# Substitutions in a minibinder against a CBS domain-containing protein

A phenylalanine projects from a target helix, surrounded by leucines and alanines, with charged residues at the margins of the patch. This site belongs to a CBS domain-containing protein from an Elusimicrobiota bacterium, and the design facing it is a 63-residue minibinder.

Target sequence: MPQTAKVLMREVEAVPPDTTAAEAARRMKKSNIGSLFVGDPGKPAGIFTERDLARRVVAEGLDPEKTKVSAVMTRKLVTVESSEPLNKVFLCLARGNFRHLPISEKGRVVGIVSLSDLAKVLGEMAADEKYLSTFSDEVA

Starting binder: SFKEILLALFLIYKPYSFRQDLRELEREYKVLGIISEKEYKKKLKEIYKMYEKIGEEFMKEIQ

The two are predicted to dock like this:
Amino acid sequence: MPQTAKVLMREVEAVPPDTTAAEAARRMKKSNIGSLFVGDPGKPAGIFTERDLARRVVAEGLDPEKTKVSAVMTRKLVTVESSEPLNKVFLCLARGNFRHLPISEKGRVVGIVSLSDLAKVLGEMAADEKYLSTFSDEVA
Amino acid sequence: SFKEILLALFLIYKPYSFRQDLRELEREYKVLGIISEKEYKKKLKEIYKMYEKIGEEFMKEIQ
């Protein structure tokens, strides 16, 4: 069975739409994450990322303490169902040049995948395969 | 860069996932006996074709 997006995903973190970019940055720092959903966690109005902070707030000369995330967030969410195989995650990340991919179940956002999450899971999978193969050879 | 890292991860994912699918199919045929030899050979061909297509689709997107 191929691994699915569910294996990769982290739980969502969300902030209210009136959260400032500076508060969002502090939340991302505290939680060690690169993105936040905005609004209802299951039906978010958008996503705000460290990339958005750099490009849409700081590079535009906006005051992070006065700029609401709802004013600078990405509203068009491309999602992948949690049951989809990992190749779909790869295709979506490649096609959109997205660093973060929301994961849905039955029309609700339930998780998120980042490039670093993908690397971590694949590294663990590769290590487990090597370890099991080594022990199997010794027993046989 | 993002696309270089994504490619490197894909090159780990695809062979790993391919081997897992082959192992499960072999288990169904040789260990569990829940599929016939005809079904085994058909599914084996389908797995090879599927991973070829997966590779082609990804490489098209990463360019």

All structures and binding effects described here are predicted, not measured.

The target's phenylalanine, F90, meets L6, L9, F10 and Y13 from the binder's first helix and F58 from its second. Binder Y13 also hydrogen-bonds to the backbone of target N87. Toward the edges, binder F2 lies against the target's N97–R99 loop, while binder R23 and E61 form salt bridges with target E129 and R95, respectively.

Each candidate carries substitutions in the baseline, the best binder so far, and is compared with it.

## E24L, Y51K and E57Q

Together, E24L, Y51K and E57Q underperform severely in silico. In the baseline, binder E24 grazes target M1, E57 grazes target L91, and Y51 makes no lasting contact. The candidate cannot be placed reliably on the target, which these marginal contacts do not explain. The starting design remains the baseline.

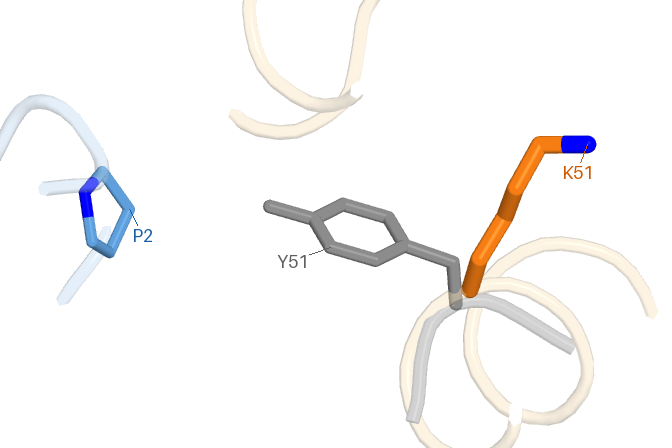
Y51K near target P2, overlaid on the baseline pose, with the old side chain gray, the new one orange and the target blue. Each close-up shows one of several predicted models, with close polar atoms joined by dashes; the discussion ignores those that don't recur across predictions.

## I5E

I5E is predicted to be beneficial and becomes the baseline. Both isoleucine and glutamate at this first-helix position rest against target L115. Glutamate's methylene groups can preserve that packing, while its carboxylate may suit the solvent and the nearby positive charge of target R99.

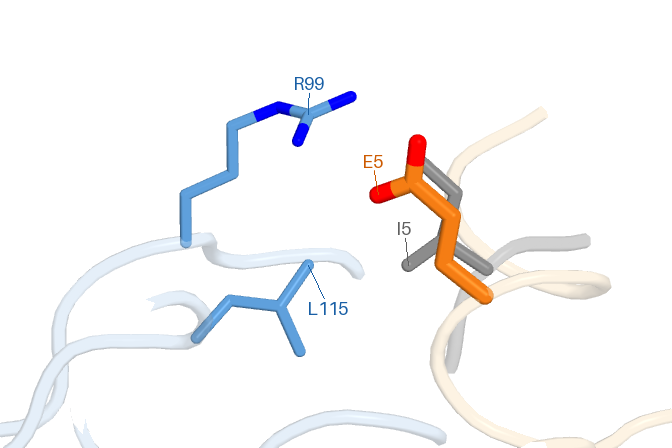
I5E beside target R99 and L115.

## L9F, Y51Q and F58Y

The candidate with L9F, Y51Q and F58Y is far inferior by the score and is discarded. Binder L9 sits among target F90, L115, L118, A119 and L122, F58 covers target F90 and A94, and Y51 lies outside the interface. No dependable arrangement emerges after substitution. Crowding around F90 is plausible, but the individual effects cannot be separated here.

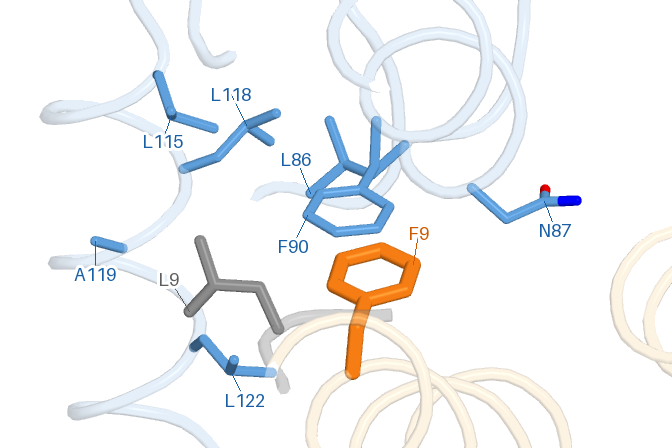
L9F among target residues including F90, L118 and L122.

## E5H, L9M and Y13Q

Combining E5H, L9M and Y13Q is predicted to be strongly deleterious, so the baseline stands. All lie on the contact face of the binder's first helix, where Y13 packs against target L86, N87, F90 and L122. Glutamine lacks that broad aromatic surface, a possible cause, although the candidate's placement is too uncertain to reveal new contacts.

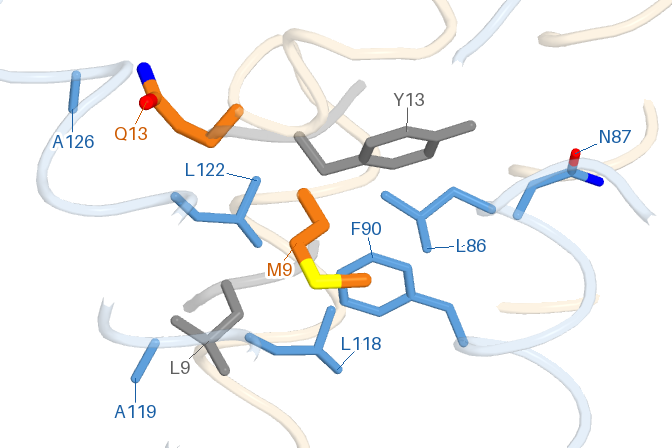
Y13Q and L9M overlaid on the baseline pose, near target N87, F90 and L122.

## Q20A

Q20A is predicted to be neutral and is not retained. Binder Q20, which hydrogen-bonds to target E129 in the starting model, only brushes target Q3 in the current baseline. Alanine makes no persistent contact, so shortening this first-helix side chain apparently gives up little.

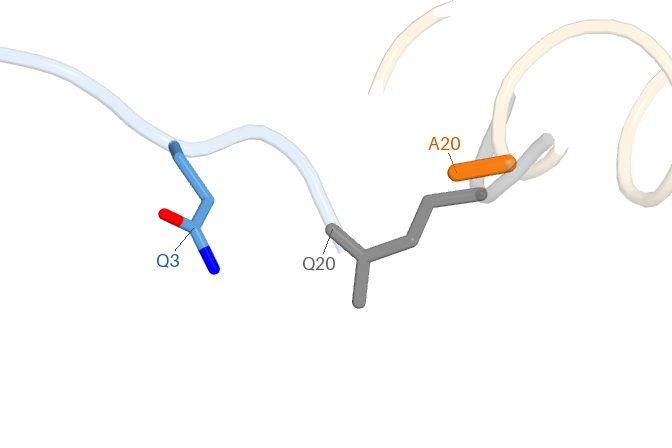
Q20A near target Q3.

## F2M, L6F and E57A

With F2M, L6F and E57A, the binder greatly underperforms in silico, and the baseline is kept. Binder F2 spans target L93, L115 and the N97–R99 loop, L6 fits among target F90, L93, A94 and L115, and E57 is peripheral. The candidate has no well-defined binding mode. A ring at position 6 may be too large, but that substitution is not isolated.

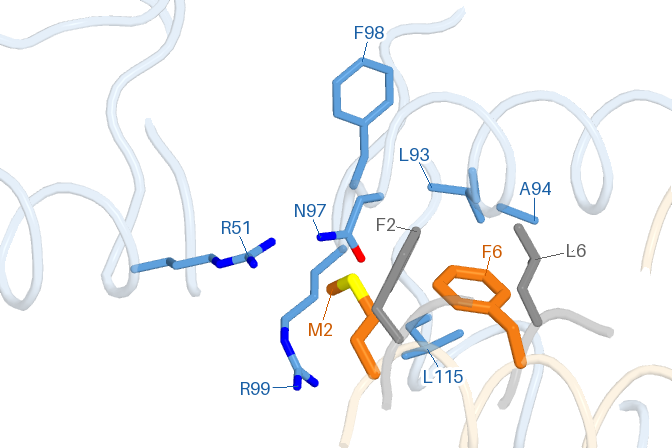
F2M and L6F facing target L93, A94, F98 and L115.

## K43R

K43R is about level with the baseline by the score and is not adopted. Neither side chain at this second-helix position steadily engages the target, and the positive charge is conserved. Elsewhere, binder L9 loses its contact with target L115, at no evident cost.

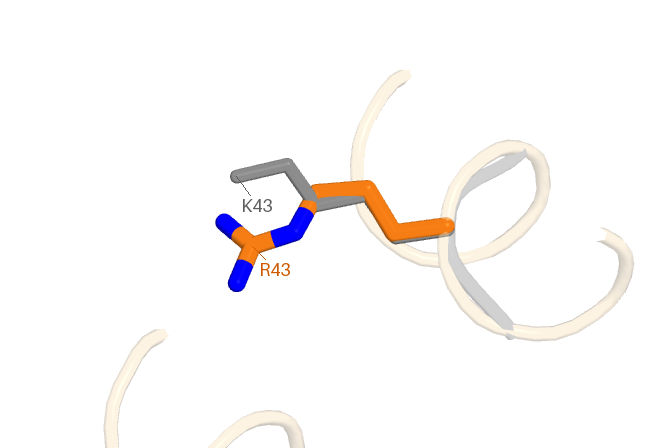
K43R with the old binder overlaid on the new pose and no target residue close enough to draw.

## E26Y

The predicted effect of E26Y is neutral, leaving the baseline unchanged. Neither glutamate nor tyrosine holds a target contact from this first-helix position, which probably explains why so different a side chain is tolerated.

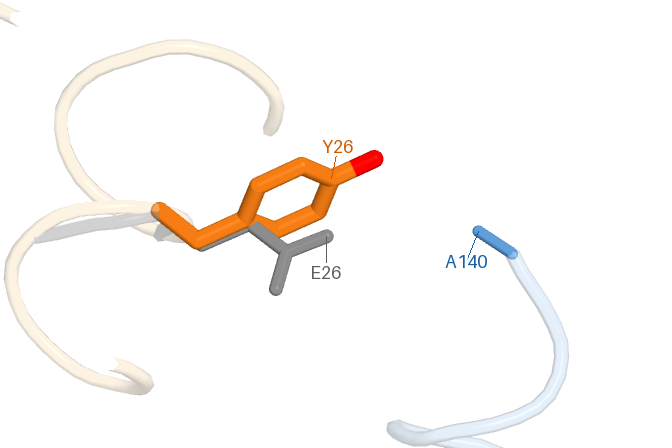
E26Y near target A140, with the old binder overlaid on the new pose.

## L9F

On its own, L9F underperforms in silico and is rejected. The ring keeps leucine's contacts with target F90, L115, A119 and L122 but loses L118, and binder Y13 parts from target L122. New contacts from binder Y16 to target D128 and from binder R19 to target E129 do not compensate. The rigid ring probably fits this hollow less well than leucine and disturbs its neighbor.

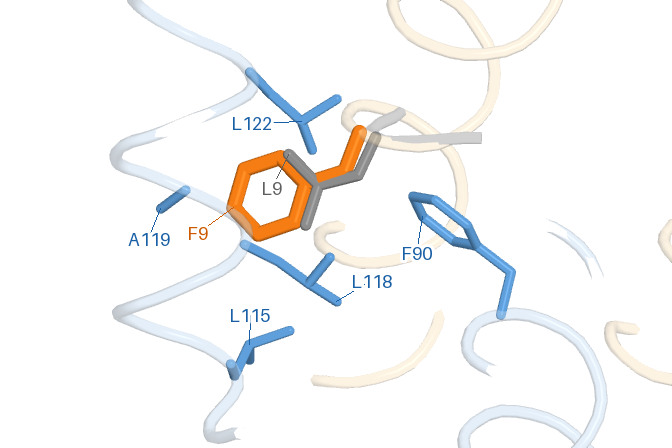
L9F amid target F90, L115, L118, A119 and L122.

## E5Y, Q20L and D21L

E5Y, Q20L and D21L give a candidate that is much inferior by the score and is set aside. In the baseline, binder E5 contacts target L115, Q20 skims target Q3, and D21 has no regular target partner. The substitutions make the first helix less polar and remove the favorable glutamate, but without a trustworthy model of the complex, the cause remains open.

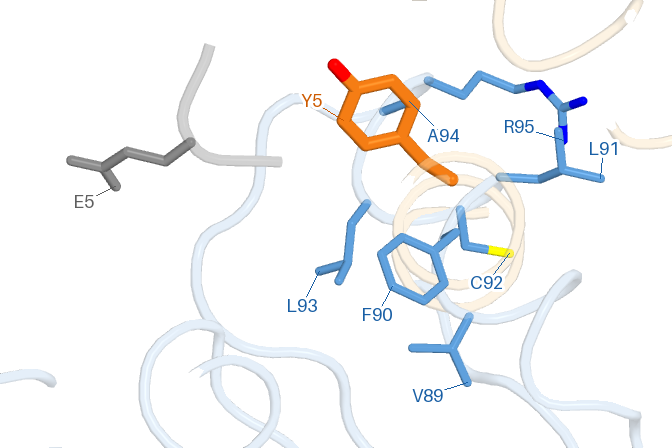
E5Y overlaid on the baseline pose, with target V89 through R95.

## Y13Q, S17P and E61N

The set Y13Q, S17P and E61N is predicted to be highly deleterious and is dropped. It removes the binder's Y13 ring from beside target F90 and the E61 charge that pairs with target R95. Binder S17 has no stable target contact, but proline lacks the backbone amide hydrogen and could distort the first helix. Any of these might account for the candidate's unresolved placement.

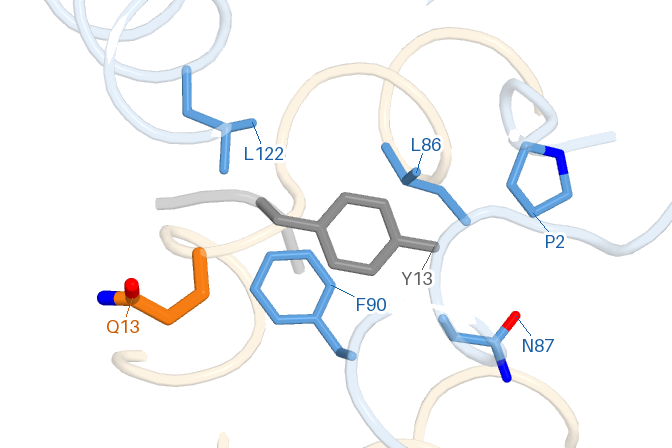
Y13Q overlaid on the baseline pose, beside target L86, N87, F90 and L122.

## E61Y

E61Y is inferior by the score, so the baseline holds. Near the end of the second helix, tyrosine trades the salt bridge with target R95 for packing on A94 and R95, while binder F58 gains a contact with target L91. The cost could come from the lost charge, the added bulk or both.

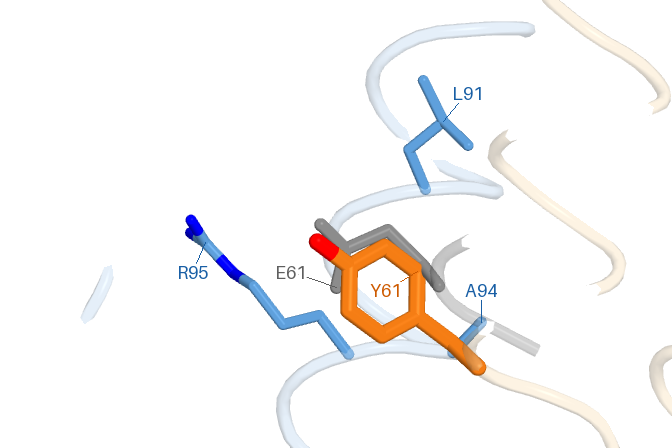
E61Y against target L91, A94 and R95.

## E57I

E57I underperforms in silico and is not kept. On the second helix, isoleucine packs against target L91, which glutamate scarcely reaches, and binder F58 also meets L91. Meanwhile, binder R23 approaches the like charge of target K130. A shift in the binder's seating may outweigh the added hydrophobic contact.

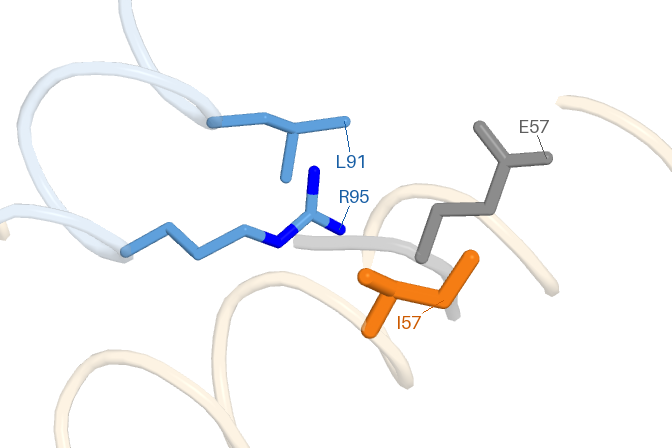
E57I beside target L91 and R95.

## F2I, F10M and E61D

F2I, F10M and E61D are jointly predicted to be very deleterious, and none is retained. Binder I2 keeps the target loop and L115 but loses L93, M10 still meets target F90, and D61 still pairs with target R95. Elsewhere, binder Y13 loses its hydrogen bond to target N87, L9 leaves target L115, and F58 exchanges target A94 for L91. Seemingly conservative substitutions can thus alter contacts beyond their own positions, though none alone can be blamed.

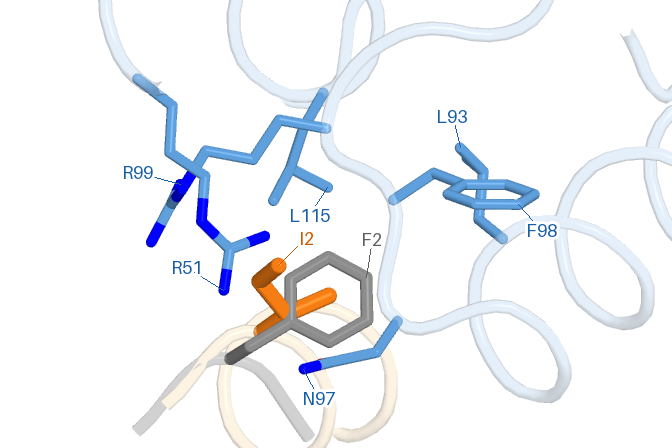
F2I near target L93, N97, F98, R99 and L115.

## F2L, E26Y and E61A

The candidate bearing F2L, E26Y and E61A outperforms the baseline in silico and replaces it. Binder L2 holds the target loop and L115 while releasing L93, and Y26 stays clear of the interface. A61 gives up the salt bridge and only grazes target L91, A94 and R95, and binder F58 loses target A94.

These contacts do not explain the gain. Because E26Y alone is neutral, F2L, E61A or their combination is the likelier source. The salt bridge is dispensable here, which suggests that bulk contributes to the E61Y penalty.

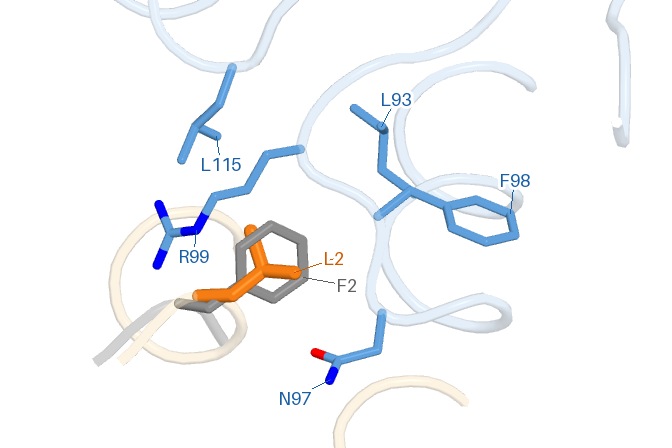
F2L near target L93, N97, F98, R99 and L115.

## I54E

I54E is predicted to be deleterious and is not carried forward. Both side chains reach from the second helix to target N87, and binder F58 regains target A94. The contacts offer no clear cause, although partly burying a carboxylate without a countercharge could be costly.

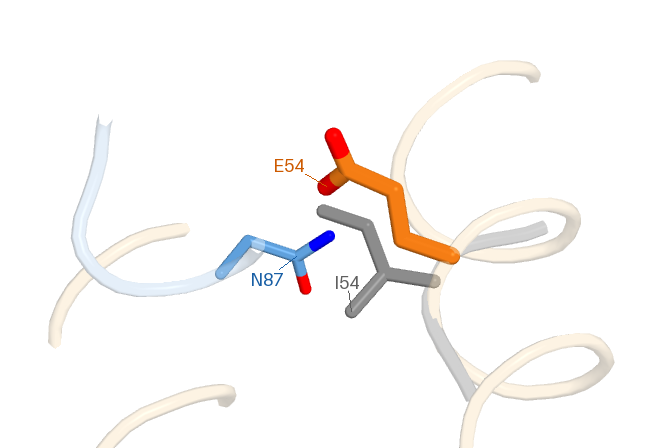
I54E beside target N87.

## The design with F2L, I5E, E26Y and E61A

The best design overall carries F2L, I5E, E26Y and E61A. It is far superior to the start by the score, and its interface is modelled with confidence.

Final binder: SLKEELLALFLIYKPYSFRQDLRELYREYKVLGIISEKEYKKKLKEIYKMYEKIGEEFMKAIQ

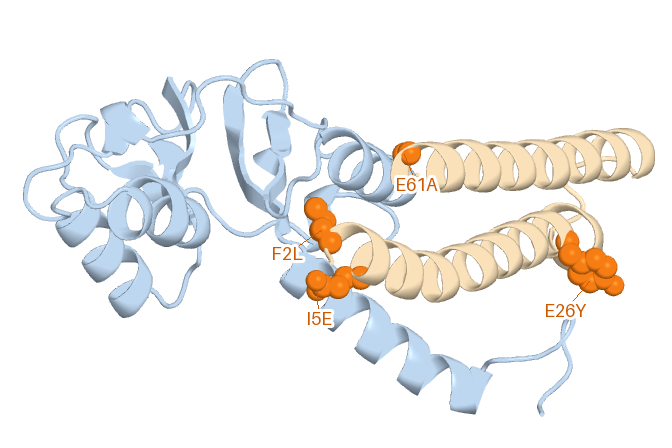
The final complex, with the target pale blue, the binder pale orange and the side chains that differ from the start as orange spheres.

## What the target wants from a binder

The predictions favor a hydrophobic face around target F90, built from binder L6, L9, F10, Y13 and F58. Position 9 prefers leucine to phenylalanine, and tyrosine at 13 supplies both packing and a hydrogen bond to the backbone of target N87. The case for positions 6, 10, 13 and 58 rests on contacts and combined substitutions only.

Around this core, the favored design places L2 against the target's N97–R99 loop, I12 against target L122, and Y16 against target M1, M125 and E129. Charges suit the rim: in the final model, binder E5 pairs with target R99 while packing on L115, and binder R19 pairs with target E129. Position 54 prefers isoleucine to glutamate, and a small alanine is accommodated at 61.

The predictions argue against phenylalanine at 9, tyrosine at 61, isoleucine at 57 and an acid at 54. They favor preserving the fit around target F90 over adding bulk or hydrophobic contact beside it.